# Nanobody variants against Cys-tRNA(Pro)/Cys-tRNA(Cys) deacylase

The target is Cys-tRNA(Pro)/Cys-tRNA(Cys) deacylase from Bacillota.

Target sequence: MTKKVAKTNAARMLDKEKITYESLYYTVEDGKVDGVSVAGKIGYPPELVYKTLVASGASKQAYVFVIPVAEELDLKKAAKAAGEKKIEMVPVKDILSLTGYVRGGCSPVGMKKSFPTFVSAEAEQLSQLIVSAGKIGMQIKLAPTELVSVTKGQFAELTVLSQ

Starting nanobody, numbered sequentially: QVQLQESGGGLVQPGGSLRLSCIASGRTSSTFFMGWFRQVPGKERTFVSGISLSNGRIYYVNSVKGRFTISRDRAKNTVYLQMNSLKPEDTAVYYCAAFLLKNEPDYWGQGTQVTVSS

In silico complex, binder last:
Amino acid sequence: MTKKVAKTNAARMLDKEKITYESLYYTVEDGKVDGVSVAGKIGYPPELVYKTLVASGASKQAYVFVIPVAEELDLKKAAKAAGEKKIEMVPVKDILSLTGYVRGGCSPVGMKKSFPTFVSAEAEQLSQLIVSAGKIGMQIKLAPTELVSVTKGQFAELTVLSQ
Amino acid sequence: QVQLQESGGGLVQPGGSLRLSCIASGRTSSTFFMGWFRQVPGKERTFVSGISLSNGRIYYVNSVKGRFTISRDRAKNTVYLQMNSLKPEDTAVYYCAAFLLKNEPDYWGQGTQVTVSS
């Protein structure tokens, strides 16, 4: 049983949209915040835990890609999904100003600006997935279809190992 | 309707070894992940090691890397956890779990006690 913490923008948006989700908490006492370590701490398989990546296209449009924590973004597949000639990762120093979230606590939900959002296609087969709640030490578990709905996003082939 | 049966737990001294087995039966075709979790009384279950059935990737939490080895016998529908160099901190009930695709619940075994004590 965990103590309540202040809600993040991600949690507030899910509440506003009346989306069912579960808050999951983990400690960072050991300094380990990588995705597989987080999965171990919250008690879920790493394949259910997704990371949020922010990238820009040749058009300078920013995009959000949500992929499993153990996978890598395929830049060609990401460009195809976004309709861009090419995609490149946004520098880490720019994440806070673009999204309102710090590195390691970046949620695809509740960013301060709306960006086209793509969720890796394998997520569609899951009952639930887990993403950052917008704060280090906090995750949210929700249905992939609800994630796509609240972000106005879509599923796409995004990872190096897909196909 | 997946049934999971663990075995192989017991009492062992620090530095010892145990091999856990998990036999899966029933409707297993939609399983995408099988693995081991452990629980200390009064705490939540935590992930230890697992195998993705979709791509074959193997996962370990850092605290067991190099000491534990997970493997699978597809013909017997069995997942094994070889636990070497056991420490008192590894003492827990170990659960096998199977995670299934959309519209299926997750399945858990009854657990097997592992005790590492001098």

All structures and binding effects described here are computed, not measured.

## 1. F32L

The first variant puts leucine in place of the nanobody's CDR1 residue F32, which rests against target E47, L48 and L126. It is expected to be a weaker binder than the starting design, which remains the reference. No reliable pose emerges; leucine may be too small to cover this patch.

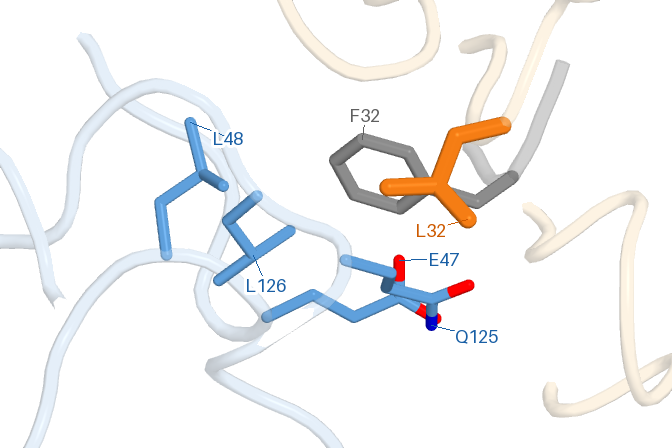
F32L near target E47, L48 and L126, with the old side chain gray, the new one orange and target residues blue. Throughout, dashed lines are the polar contacts of just the one model drawn; the discussion ignores those that don't recur across predictions.

## 2. R57Y and K102A

In CDR2, R57 forms a salt bridge with target E71, touches A70 and hydrogen-bonds to its backbone. In CDR3, K102 makes a backbone hydrogen bond with target Q125 and touches L126. Replacing both is predicted to impair binding. The complex cannot be modelled confidently, and although losing the salt bridge is a plausible cause, either mutation could be responsible.

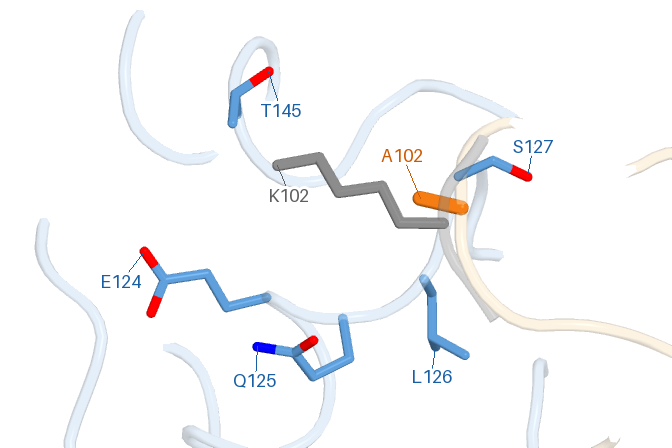
K102A beside target E124, Q125, L126 and S127.

## 3. S52Q

Glutamine replaces CDR2 residue S52, which lies against target E47 and hydrogen-bonds to it. The prediction is a weaker binder. Its placement on the target is uncertain, but the longer side chain may not fit where a short hydroxyl-bearing one already reaches.

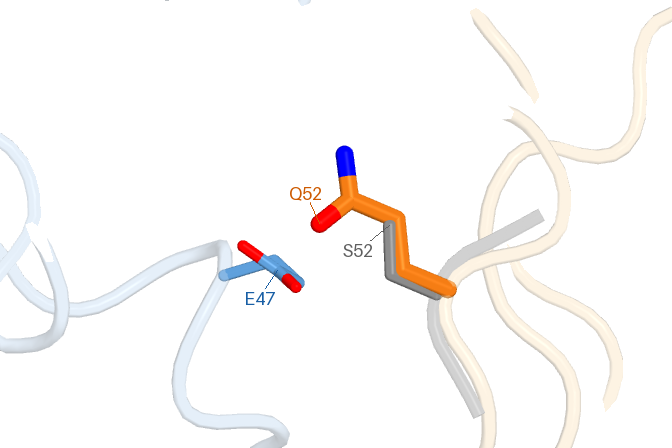
S52Q with target E47.

## 4. Y59A and F99W

These mutations shrink CDR2 residue Y59, which contacts target P46, E47 and A70, and enlarge CDR3 residue F99, which contacts target P45 and L48. Together they are predicted to impair binding. Without a dependable pose, lost packing at 59 and crowding at 99 both remain possible explanations.

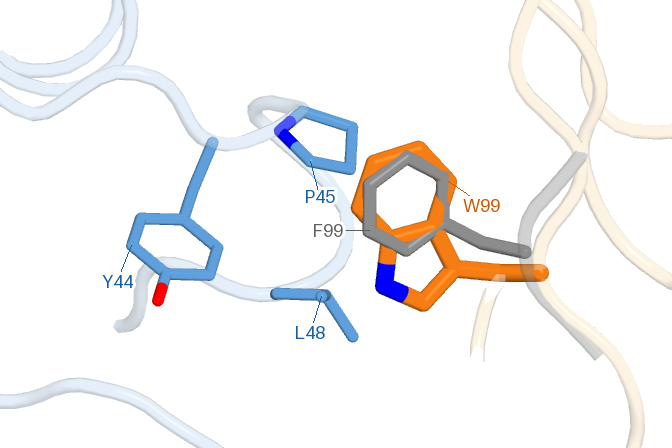
F99W near target Y44, P45 and L48.

## 5. F33K

The ring of CDR1 residue F33, here exchanged for lysine, lies across target P45, P46 and E47. This variant is expected to be a weaker binder. No convincing complex is obtained. Lysine could in principle pair with the glutamate, but the two prolines probably favor a flat, nonpolar partner.

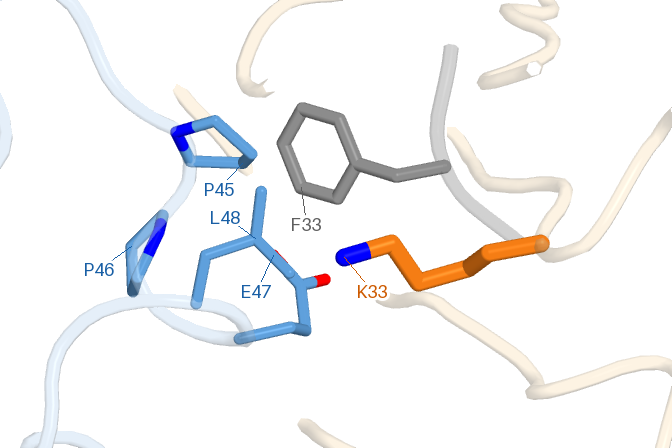
F33K alongside target P45, P46, E47 and L48.

## 6. R57F

Nanobody R57, the partner of target A70 and E71, now changes alone, to phenylalanine. Binding is predicted to be impaired, so the starting design is still the reference. The pose is unresolved, but phenylalanine, like tyrosine in variant 2, cannot form the salt bridge, which suggests that arginine's polar contacts matter.

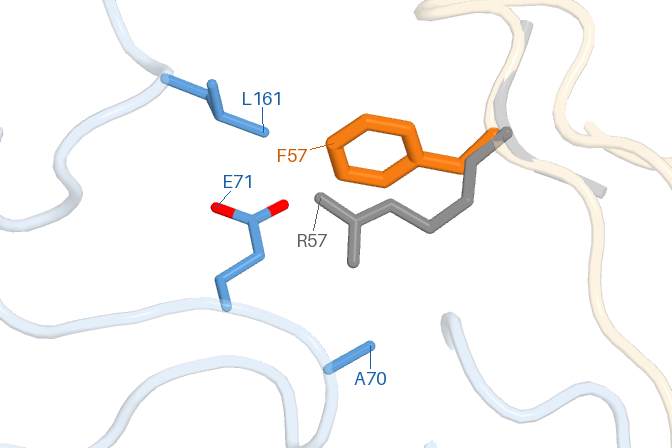
R57F next to target A70 and E71.

## 7. Y59F

This mutation removes the hydroxyl from nanobody Y59, which sits against target P46, E47 and A70. It is predicted to improve binding, and the variant becomes the reference. F59 still contacts target P46 and A70. No new contact explains the gain, though the site may prefer a ring without a polar group to bury.

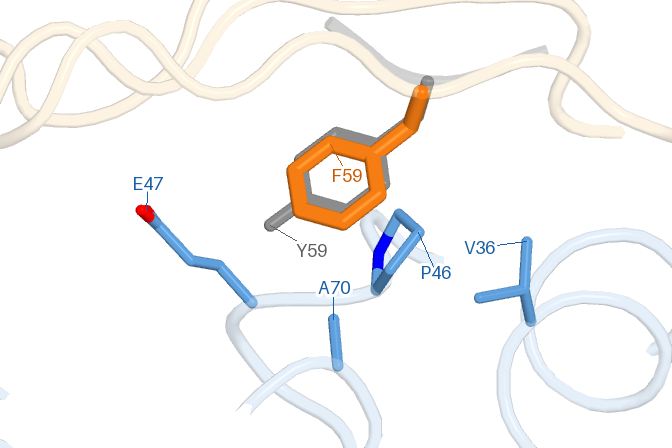
Y59F among target V36, P46, E47 and A70.

## 8. S54R and L100G

Neither S54 in CDR2 nor L100 in CDR3 contacts the target consistently. With arginine and glycine in their places, the nanobody is expected to be a much stronger binder, and both mutations are carried forward.

R54 forms a salt bridge with target E47, while G100 makes no steady contact. Elsewhere, nanobody F47 gains contact with target G43, and nanobody K102 touches target S127 and hydrogen-bonds to the backbone of target E124. Added positive charge may suit this acidic surface, and glycine may let CDR3 settle differently, but their contributions cannot be separated.

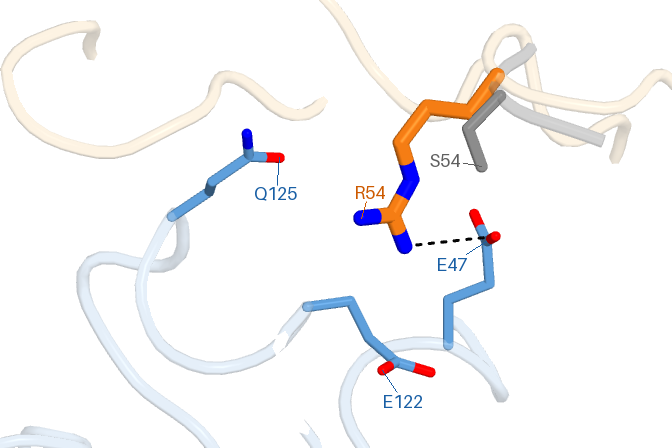
S54R near target E47, E122 and Q125.

## 9. R54K and F99Y

Lysine replaces nanobody R54, which pairs with target E47, and a hydroxyl is added to nanobody F99, which rests on target P45 and L48. The combination is predicted to impair binding greatly.

K54 only grazes target E122, while Y99 keeps the ring's contacts. Nanobody F37 and K102 lose their packing against target Y44 and Q125, respectively, and nanobody F47 loses its backbone hydrogen bond to target G40. Accommodating the hydroxyl may shift the interface, although this variant isolates neither mutation.

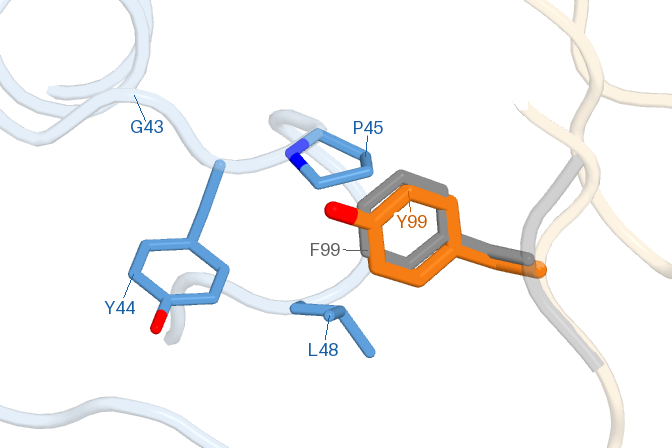
F99Y with target G43, Y44, P45 and L48.

## 10. F59L

Nanobody F59, which contacts target P46, E47 and A70 in the current reference, becomes leucine. A much weaker binder is expected. L59 reaches only P46 and A70, and framework residue F47 loses contact with target G43. The smaller, branched side chain apparently supports this region less well than a ring.

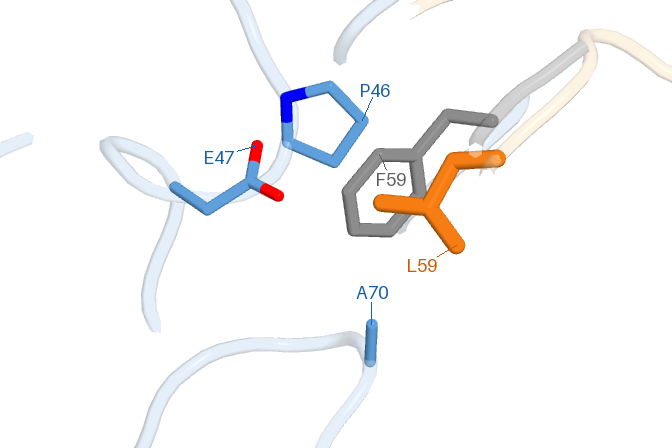
F59L beside target P46, E47 and A70.

## 11. P105N

Asparagine replaces P105, a CDR3 residue with no steady target contact. The mutation is predicted to improve binding and joins the reference. N105 has no steady contact either, so contacts do not explain the result; removing proline's backbone constraint might help the loop.

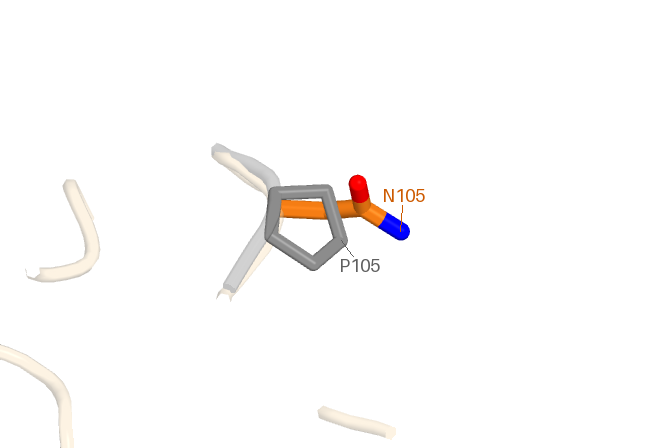
P105N, with no target residue close enough to be drawn.

## 12. F33L

Leucine takes the place of nanobody F33, which covers target P45, P46 and E47. The variant is expected to be a far weaker binder, and it yields no trustworthy pose. Taken with F33K, this suggests that the position needs the ring's size and shape as well as its hydrophobicity.

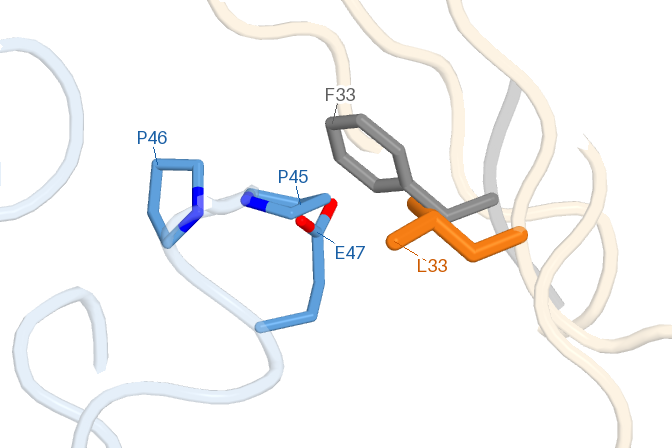
F33L near target P45, P46 and E47.

## 13. F32L

The mutation of variant 1 recurs in the current reference, where nanobody F32 still spans target E47, L48 and L126. It is predicted to impair binding severely. L32 retains only E47, and nanobody F47 no longer touches target G43. Losing hydrophobic contact with the two target leucines is the likely cost.

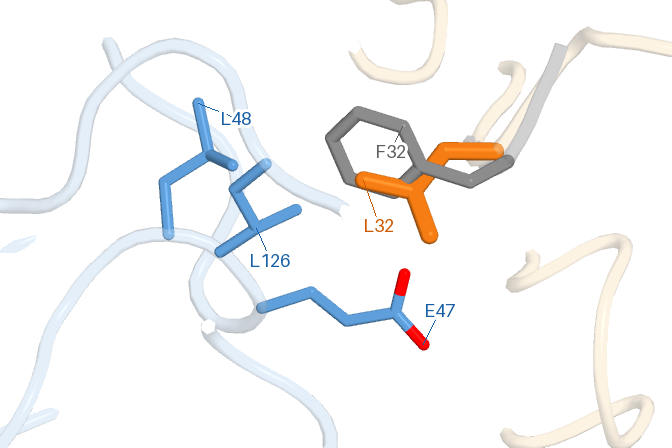
F32L with target E47, L48 and L126.

## 14. F32M and S52R

Methionine replaces nanobody F32, which touches target E47, L48 and L126, and arginine replaces nanobody S52, a hydrogen-bond partner of that same glutamate. The result is expected to be a much weaker binder. Its contacts cannot be assigned reliably. Ring loss at 32 and extra bulk at 52 each echo an earlier unfavorable mutation, so both may contribute.

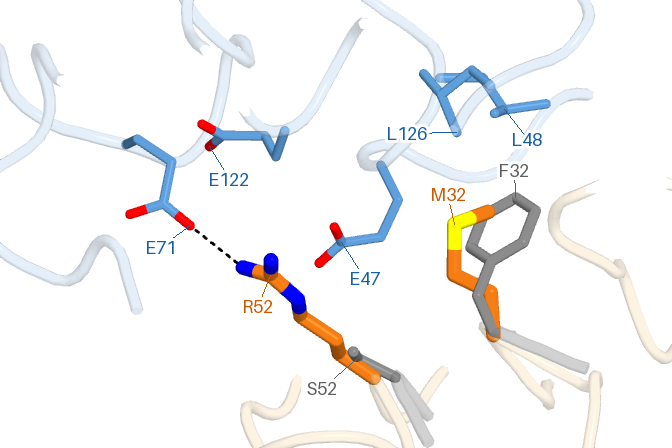
F32M and S52R among target E47, L48, E71, E122 and L126.

## 15. N55R

CDR2 residue N55, which only brushes target E47, becomes arginine. Predicted binding is about the same, and the reference keeps N55. R55 lies against target E71 and forms salt bridges with E71 and E122, while nanobody S52 gains packing against target E47. The costs of desolvating and ordering the arginine may offset these new contacts.

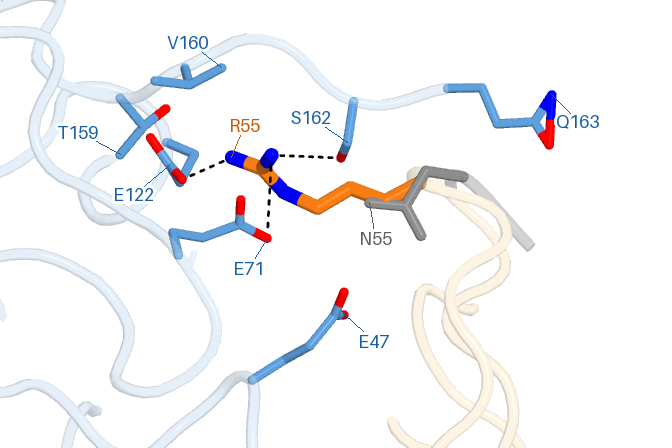
N55R near target E47, E71 and E122.

## 16. R54K

Lysine again replaces nanobody R54, this time alone. In the current reference, the arginine only skims target E122 and L126. Binding is predicted to be essentially unchanged, so R54 stays. K54 makes glancing contact with target E47 and E122, and either positive residue seems acceptable. This points toward F99Y as the liability in variant 9, although the reference has since changed.

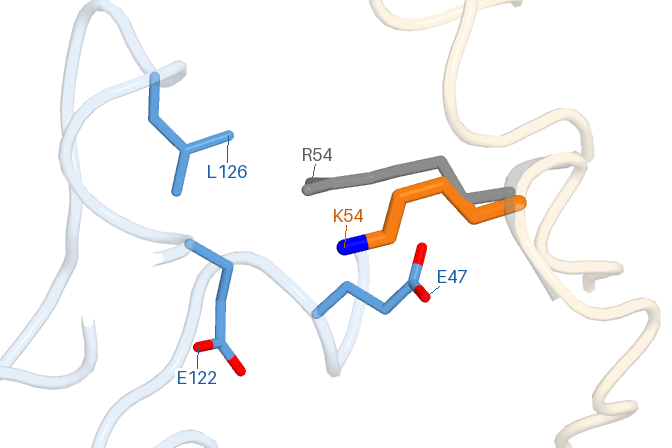
R54K beside target E47, E122 and L126.

## 17. F59G

Glycine removes the side chain of nanobody F59, which lies against target P46, E47 and A70. This is predicted to impair binding sharply. G59 has no steady contact, nanobody F33 loses target P46, and nanobody F47 loses both target G43 and its hydrogen bond to G40. New packing of nanobody F47 on target P45 and nanobody S52 on target E47 does not compensate. The ring probably helps seat its neighbors.

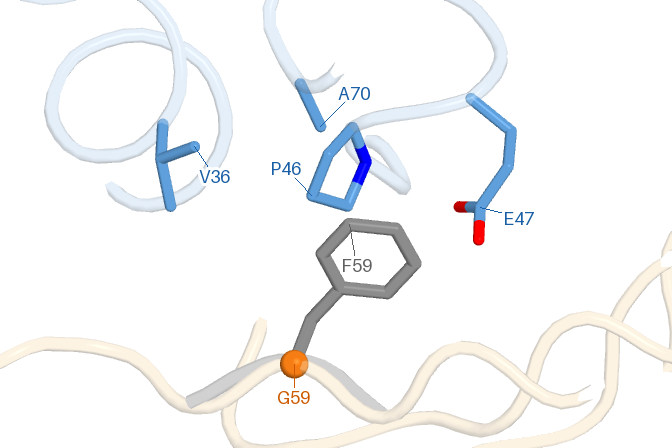
F59G among target V36, P46, E47 and A70.

## Final design and interface preferences

The best design is variant 11, which carries S54R, Y59F, L100G and P105N and is expected to be a much stronger binder than the starting nanobody.

Final sequence: QVQLQESGGGLVQPGGSLRLSCIASGRTSSTFFMGWFRQVPGKERTFVSGISLRNGRIFYVNSVKGRFTISRDRAKNTVYLQMNSLKPEDTAVYYCAAFGLKNENDYWGQGTQVTVSS

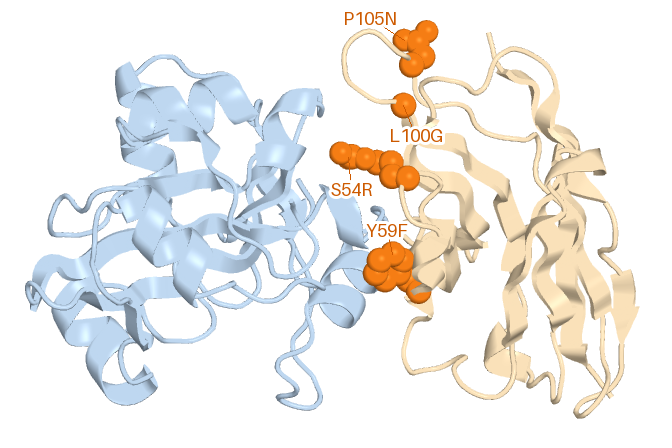
The final complex, with the target pale blue, the nanobody pale orange and side chains that differ from the start as orange spheres.

The predictions favor phenylalanines at nanobody positions 32, 33, 59 and 99, surrounding target P45 to L48, with the evidence at 99 coming only from paired mutations. Framework F37 and F47, never varied, extend this aromatic surface toward target G40, G43 and Y44. Nanobody L101 and K102 hold the stretch from target E124 to S127, partly through its backbone.

On the polar side, the models favor a small hydrogen-bonding residue at 52 for target E47 and arginine at 57 for target A70 and E71. They also favor a positive residue at 54 together with glycine at 100, and asparagine over proline at 105, although neither CDR3 position touches the target steadily. They argue against removing the rings at 32, 33 or 59, enlarging 52, or placing an aromatic residue at 57, and probably against enlarging 99. Extra salt bridges from position 55 bring no clear predicted benefit.